The target is an RHS repeat protein: MTNTDLSYLYGVVSELSYERNAYGELVCFRAGEAETDARFTSEHQYDSLGFELERLLSGGVSQSFAYDNIGRLVDSKTRRSAEQRRSRHYRWGSSDRLLSIEDDRYGLTQYSYNSTGELVMA

The starting design is a 91-residue minibinder: MLSVLEQLKIFREEVIKNAEENIKELKEKILYLFNNSPKYVKEEEVKEAKEELKKIREELIKIGNKKGLKKFNRDVLHIVEDIFAFEDYLD

A model of the two together, with the target as the first chain:
Amino acid sequence: MTNTDLSYLYGVVSELSYERNAYGELVCFRAGEAETDARFTSEHQYDSLGFELERLLSGGVSQSFAYDNIGRLVDSKTRRSAEQRRSRHYRWGSSDRLLSIEDDRYGLTQYSYNSTGELVMA
Amino acid sequence: MLSVLEQLKIFREEVIKNAEENIKELKEKILYLFNNSPKYVKEEEVKEAKEELKKIREELIKIGNKKGLKKFNRDVLHIVEDIFAFEDYLD
Repeated sequence: MTNTDLSYLYGVVSELSYERNAYGELVCFRAGEAETDARFTSEHQYDSLGFELERLLSGGVSQSFAYDNIGRLVDSKTRRSAEQRRSRHYRWGSSDRLLSIEDDRYGLTQYSYNSTGELVMA
Repeated sequence: MLSVLEQLKIFREEVIKNAEENIKELKEKILYLFNNSPKYVKEEEVKEAKEELKKIREELIKIGNKKGLKKFNRDVLHIVEDIFAFEDYLD
């Protein structure tokens, strides 16, 4: 918090609340006055290893996540309605570098790296 | 009061400066920004806001790959997923 400046978020400060589980993981965030239409909420669910499995966001948006056996995100789904769904697949290389995102809206984005490991955009 | 586009530009600067050491704070800050932002993006600014969101995703991925730590990259991609949701609201 002290290294992240929130001063640019003027005008949305009347009520904020953060709820955390026993492991310190955020399980519910609320911003805005309670019981108003302007209130934003997010709810988060985690597995026993602390990997976030699901989010439920205001406006009926939900997201779900899947991971490989070493804990890297490989699949996500976002749903805004029965008719608006998005999916993304993440592929990983050695040294835990992201190789690609395949997004059903935006298509395939591939990442390449130079000999020192720095990202060279395609 | 700053426009949503200006807030996105500031968030991008925060990512560049702070994400490597403070990724969890940025995860919380994106939720706050998300609360205020997609429905208030002016129609004439939507294209530029999407470009700014893309730049933020690219910076985050760059930082995650630089660190090479699984937990850090997971936090990075969770923010990237919030950014994708933000973009979806702009459609």

The site consists largely of target strands and loops, where aromatic side chains lie among arginines. The binder meets it mainly through helices 2 and 4. None of these binders has been made or tested; all structures and binding effects are computed.

## E87->P and D88->E

On binder helix 4, E87 hydrogen-bonds to target Y106, and D88 forms salt bridges with target R86 and R105. If the starting design acquires E87->P and D88->E, which way does predicted binding move?

Sharply downward. No reliable pose emerges, plausibly because proline disrupts the helix, and the starting design remains the current lead.

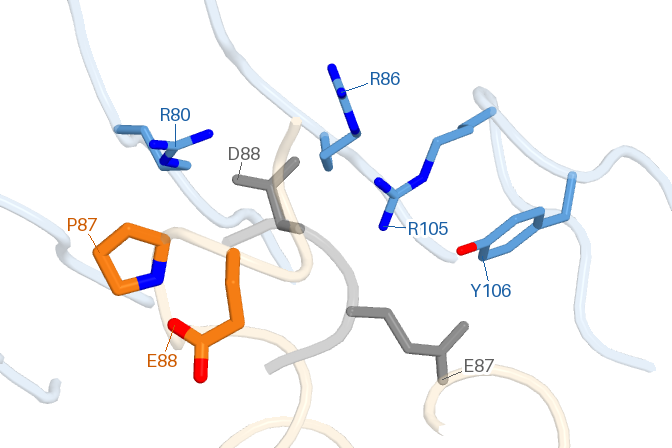
E87->P and D88->E laid onto the earlier pose, with old side chains gray, new ones orange, and target R80, R86, R105 and Y106 blue. Dashes in these pictures mark polar contacts in a single prediction; a bond that most other predictions lack is treated as absent in the text.

## E58->D and I61->V

On helix 3, E58 grazes target M121, while I61 rests against target L98 and Y111. True or false: E58->D with I61->V boosts affinity?

False; predicted affinity falls. V61 keeps both partners and D58 remains peripheral, so the local contacts leave the decline unexplained.

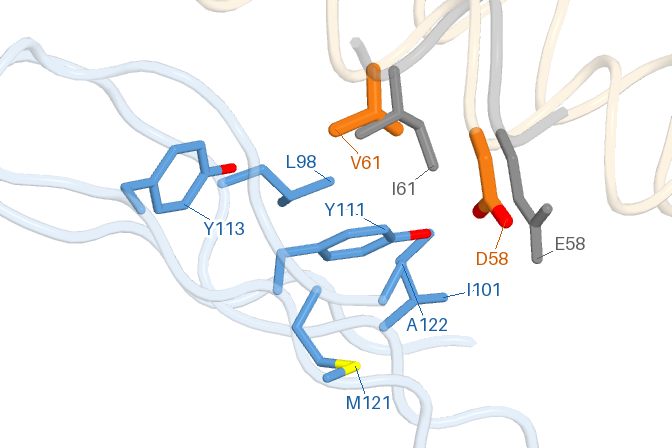
E58->D and I61->V near target L98, Y111 and M121.

## L33->R and D91->I

Binder L33 brushes target Y8 and L9, and the terminal D91 pairs with target R86 and R105. Is the variant with L33->R and D91->I an improvement?

No, a predicted regression. Neither new residue holds a steady contact, and the pose shifts. Losing the salt bridges may contribute.

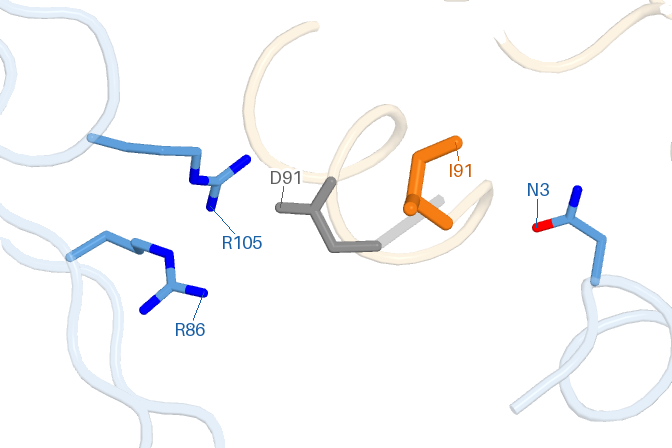
D91->I near target R86 and R105.

## Y32->L and E87->Y

Binder Y32 nestles among target L9, L16, F29 and A31, while E87 bonds to target Y106. Would Y32->L with E87->Y make a better binder than the current lead?

No, it is predicted to be much poorer, with no dependable pose. Leucine may fill the aromatic ring's space badly, though either change could be responsible.

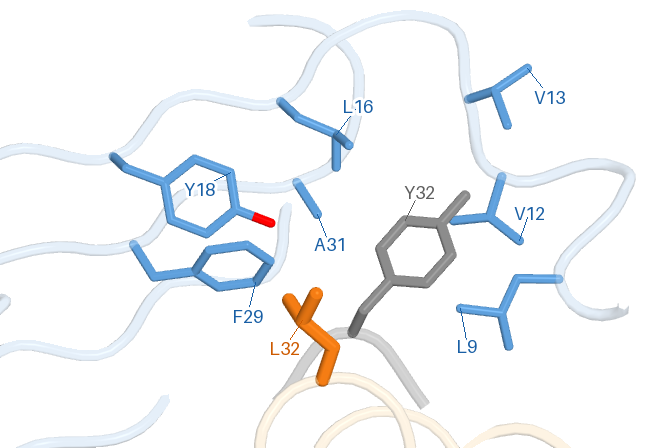
Y32->L laid onto the earlier pose, among target L9, L16, F29 and A31.

## F11->I and F34->Y

Binder F11 skims target Y8, and F34 lies against target F40 and L57. Where would F11->I and F34->Y take binding?

Probably nowhere; the prediction stays flat. Y34 gives up target F40 but hydrogen-bonds to the backbone of target S58, perhaps an even trade. The current lead stays.

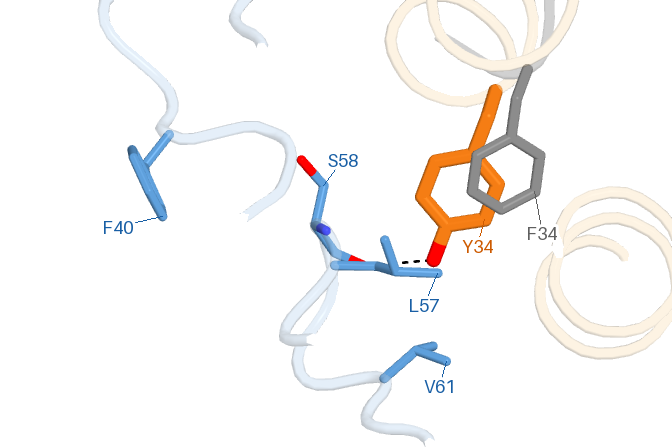
F34->Y beside target F40, L57 and S58.

## N22->W and E81->P

Binder N22 has no steady partner, whereas E81 hydrogen-bonds to target Q63, S76 and Y90 and pairs with R88. Is it true that N22->W with E81->P raises affinity?

No; predicted affinity drops steeply, and the pose is uncertain. Proline cannot supply that polar network and probably distorts helix 4 too.

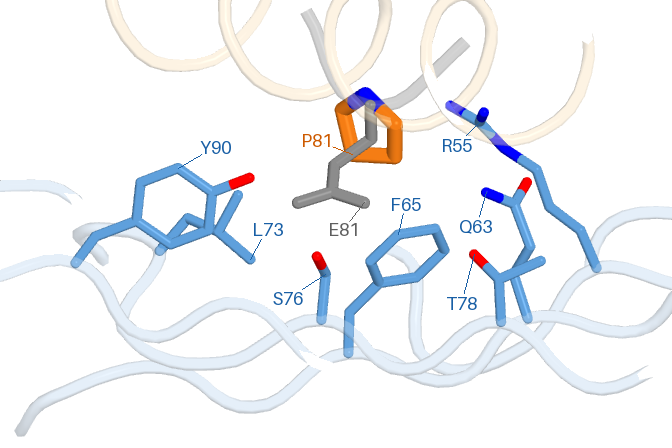
E81->P with target Q63, F65, S76 and Y90.

## N35->D and E87->K

Binder N35 bonds to the backbone of target F40, and E87 to target Y106. Do N35->D and E87->K improve binding?

No, they bring a large predicted setback and no trustworthy pose. Aspartate lacks asparagine's hydrogen-bond donor, and lysine may repel nearby target arginines; either could matter.

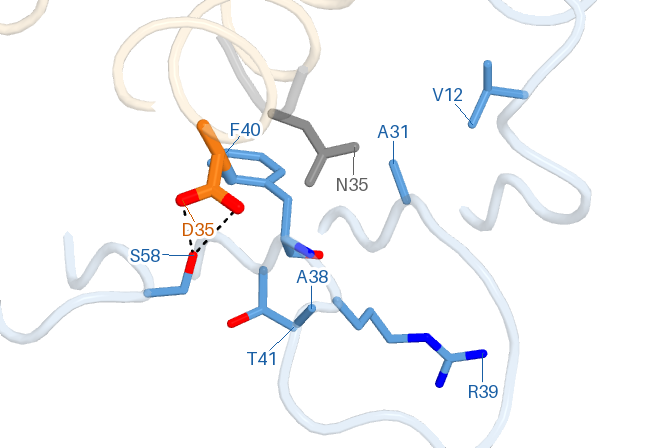
N35->D near target A31 and F40.

## N36->V and K71->E

N36 on helix 2 only grazes target V12, and K71 on helix 4 has no lasting contact. Does the variant with N36->V and K71->E outdo the current lead?

Yes, it is the better predicted binder, and both changes carry forward. V36 settles against target V13 and F40, while E71 stays free of the target. Added hydrophobic packing is a likely reason, though the charge reversal may also help.

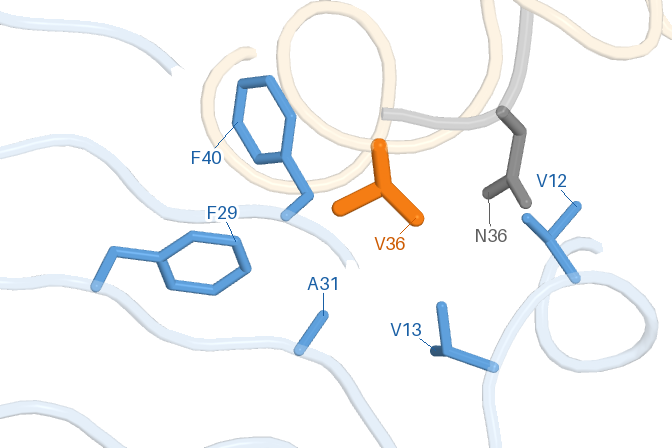
N36->V beside target V12, V13 and F40.

## L31->A and V80->A

Binder L31 leans on target Y18 and F29, and V80 just reaches target Y90. If the current lead takes L31->A and V80->A, how does binding respond?

It is expected to weaken. A31 retains only target F29, and A80 has no steady contact, suggesting that alanine leaves useful space unfilled.

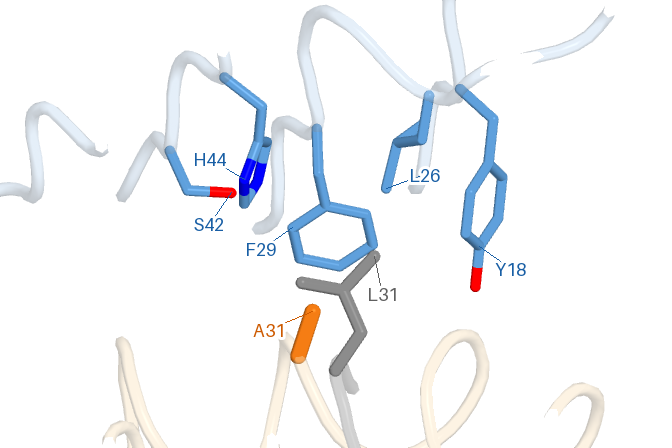
L31->A near target Y18 and F29.

## Y32->F and L77->I

Binder Y32 hydrogen-bonds to the target backbone at L9 and Y10, while L77 sits among target L73, Y90 and W92. True or false: Y32->F with L77->I strengthens binding?

False; computed affinity goes down. I77 keeps its neighbors, and F32 still packs but loses those hydrogen bonds. The missing hydroxyl is a reasonable suspect, although helix 4 loses bonds too.

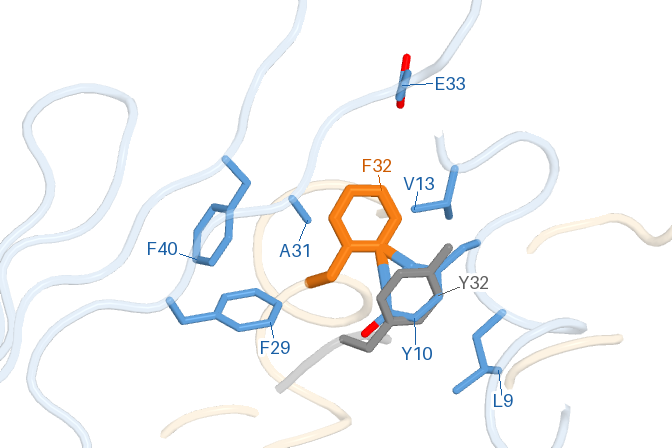
Y32->F among target Y10, V13, F29 and A31.

## I61->V and E81->F

Binder I61 touches target Y111, and E81 holds its network with target Q63, S76, R88 and Y90. Are I61->V and E81->F a step forward?

No, the prediction is a long step back. V61 still meets target Y111. F81 presses against target Q63, F65 and S76, but that packing apparently cannot replace glutamate's hydrogen bonds and salt bridge.

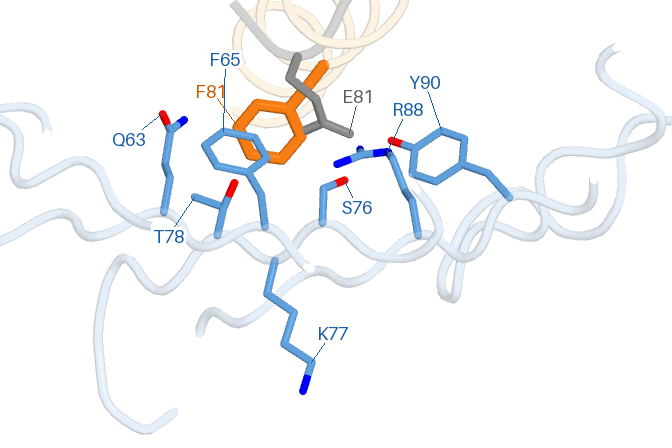
E81->F among target Q63, F65, S76 and R88.

## F84->S and D88->S

Binder F84 lies against target R88 and Y106, and D88 pairs with target R86. Is the binder better with F84->S and D88->S?

No, the two designs are predicted to be on par, so the current lead stays. S84 hydrogen-bonds to target R88, and S88 keeps a backbone bond to target R80. The new bond may offset lost packing and charge pairing.

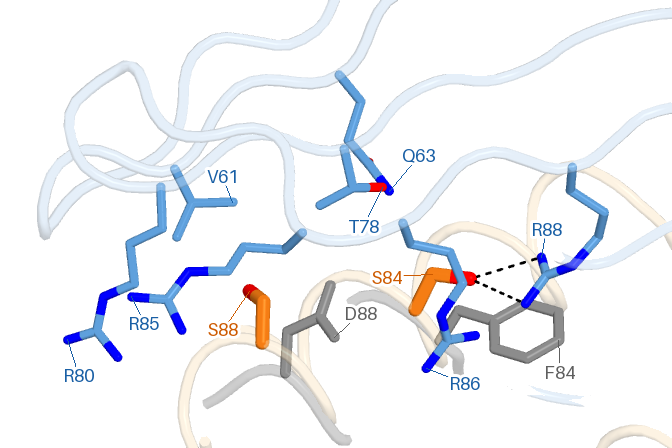
F84->S and D88->S near target R80, R86 and R88.

## N35->Y and D82->S

Binder N35 rests on target F40, and D82 forms a salt bridge with target R55. In which direction would N35->Y and D82->S move binding?

Upward, by prediction, and this variant becomes the current lead. Y35 covers target A31 and G32, while S82 hydrogen-bonds to target R55. The ring may suit the open surface over these small residues, but neither change is tested alone.

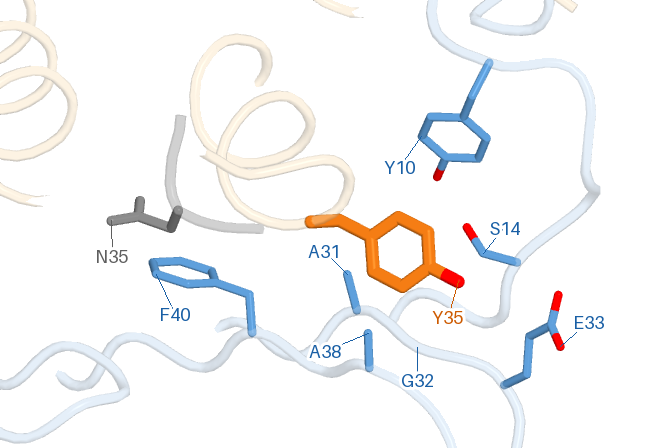
N35->Y near target A31, G32 and F40, with the old binder laid onto the new pose.

## Y35->N and K62->E

Binder Y35 now lies over target A31 and G32, and K62 brushes target L119. Is it true that Y35->N with K62->E lifts affinity?

No; modelled affinity stays level, and neither change is kept. N35 still meets target A31, and E62 rests against target L119. Either E62 compensates, or the previous gain owes more to S82 than to tyrosine.

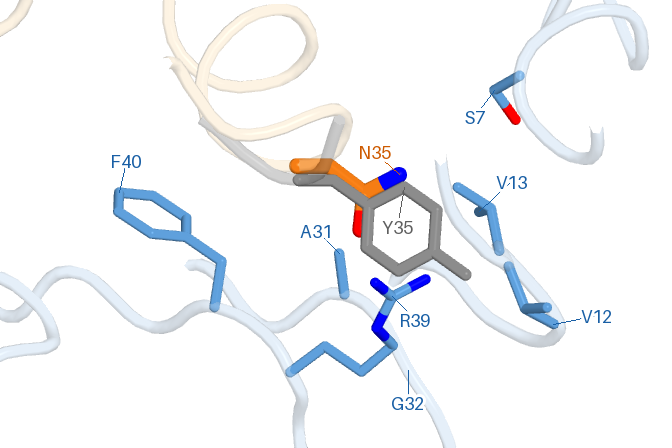
Y35->N near target A31, G32 and F40.

## K50->Y and N73->D

Binder K50 sits near the like charge of target R105, while N73 touches target W92 and bonds to the D96 backbone. Do K50->Y and N73->D amount to an improvement?

No, a computed regression, despite removing that positive charge. D73 turns to target R72 and L73, and binder N65 loses backbone bonds. Repulsion between D73 and target D96 may drive the rearrangement.

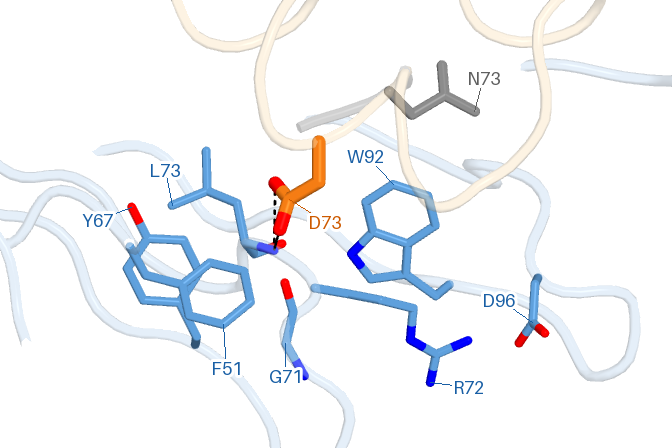
N73->D among target R72, L73, W92 and D96.

## Y35->T and I61->V

Binder Y35 contacts target A31 and G32, and I61 contacts target Y111. Would Y35->T with I61->V beat the current lead?

No, predicted binding is comparable, and the current lead stays. T35 finds target V13, and V61 meets target L98 and Y111. Both positions seem to tolerate smaller side chains here.

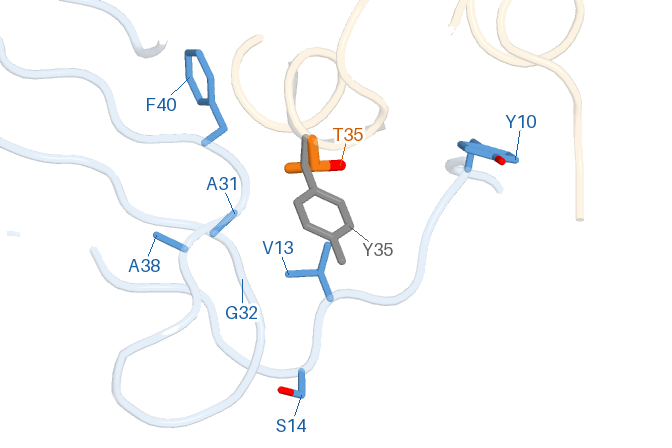
Y35->T near target V13, A31 and G32.

## Y32->F and F84->D

Binder Y32 now hydrogen-bonds to target Y18, while F84 rests on target R88 and Y106. With Y32->F and F84->D, where does binding go?

Down, according to the prediction. D84 gains salt bridges to target R86 and R88, but binder D91 loses its own to R86, and F32 cannot bond to target Y18. A second decline involving F32 points toward the hydroxyl without proving its role.

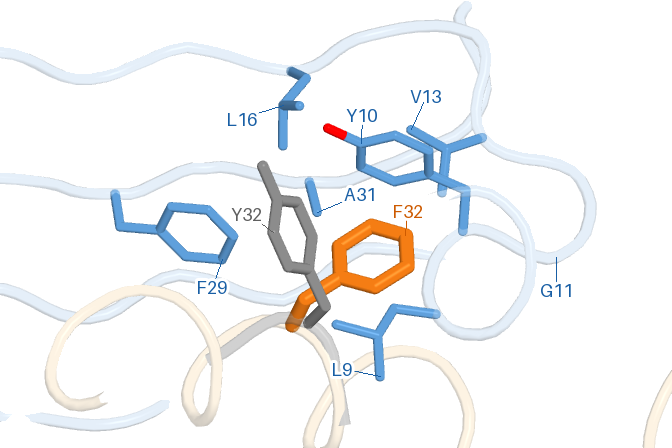
Y32->F among target L9, V13, L16 and F29.

## I10->F and E87->P

I10 on helix 1 lies against target Y8, and E87 bonds to target Y106. True or false: I10->F with E87->P increases affinity?

False; predicted affinity falls a long way. F10 has no steady contact, and P87 only skims target R105 and Y106. Lost contacts and a proline-strained helix are both plausible causes.

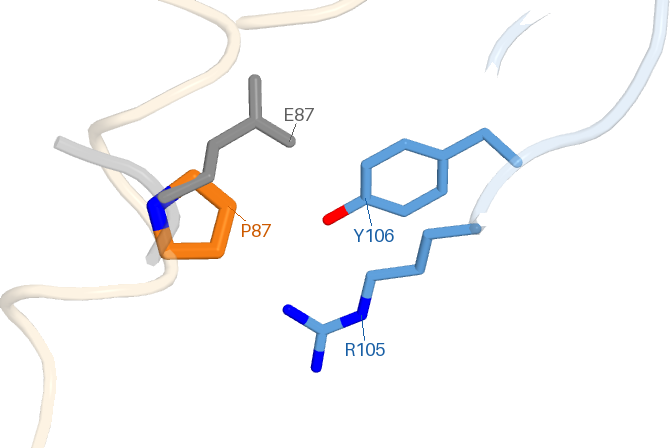
E87->P beside target R105 and Y106.

## What this target wants

The best design overall carries N35->Y, N36->V, K71->E and D82->S, and is predicted to bind far better than the start, with a confidently modelled interface.

Its sequence is: MLSVLEQLKIFREEVIKNAEENIKELKEKILYLFYVSPKYVKEEEVKEAKEELKKIREELIKIGNKKGLKEFNRDVLHIVESIFAFEDYLD

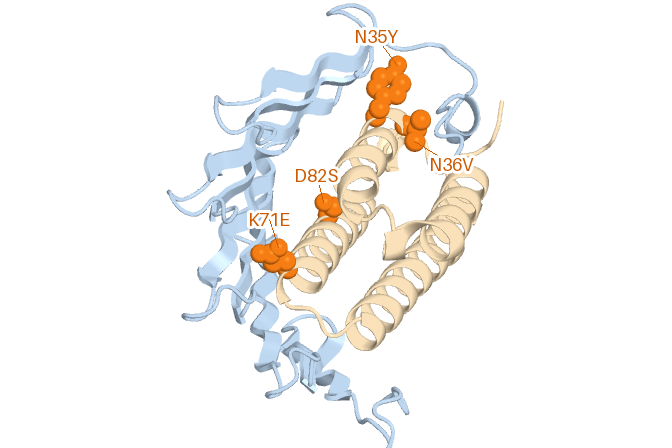
The final complex, with the target pale blue, the binder pale orange and side chains that differ from the start as orange spheres.

On binder helix 2, the predictions favor hydrophobic packing from leucine at 31 and valine at 36, with tyrosine at 32 offering both a ring and a hydrogen bond. Position 35 appears permissive, accommodating tyrosine, asparagine or threonine.

On helix 4, they favor glutamate at 81 for the polar cluster of target Q63, S76, R88 and Y90, neutral asparagine at 73 beside target D96, and leucine at 77 against target Y90 and W92. Serine suffices at 82, and acidic residues at 87 and 91 suit the arginine-rich edge, while 84 and 88 together tolerate serine.

The predictions argue against proline in helix 4, a hydrophobic replacement for E81, removing the Y32 hydroxyl, and trimming L31 and V80 to alanine. Because every variant pairs two changes, each preference for a single position remains an inference.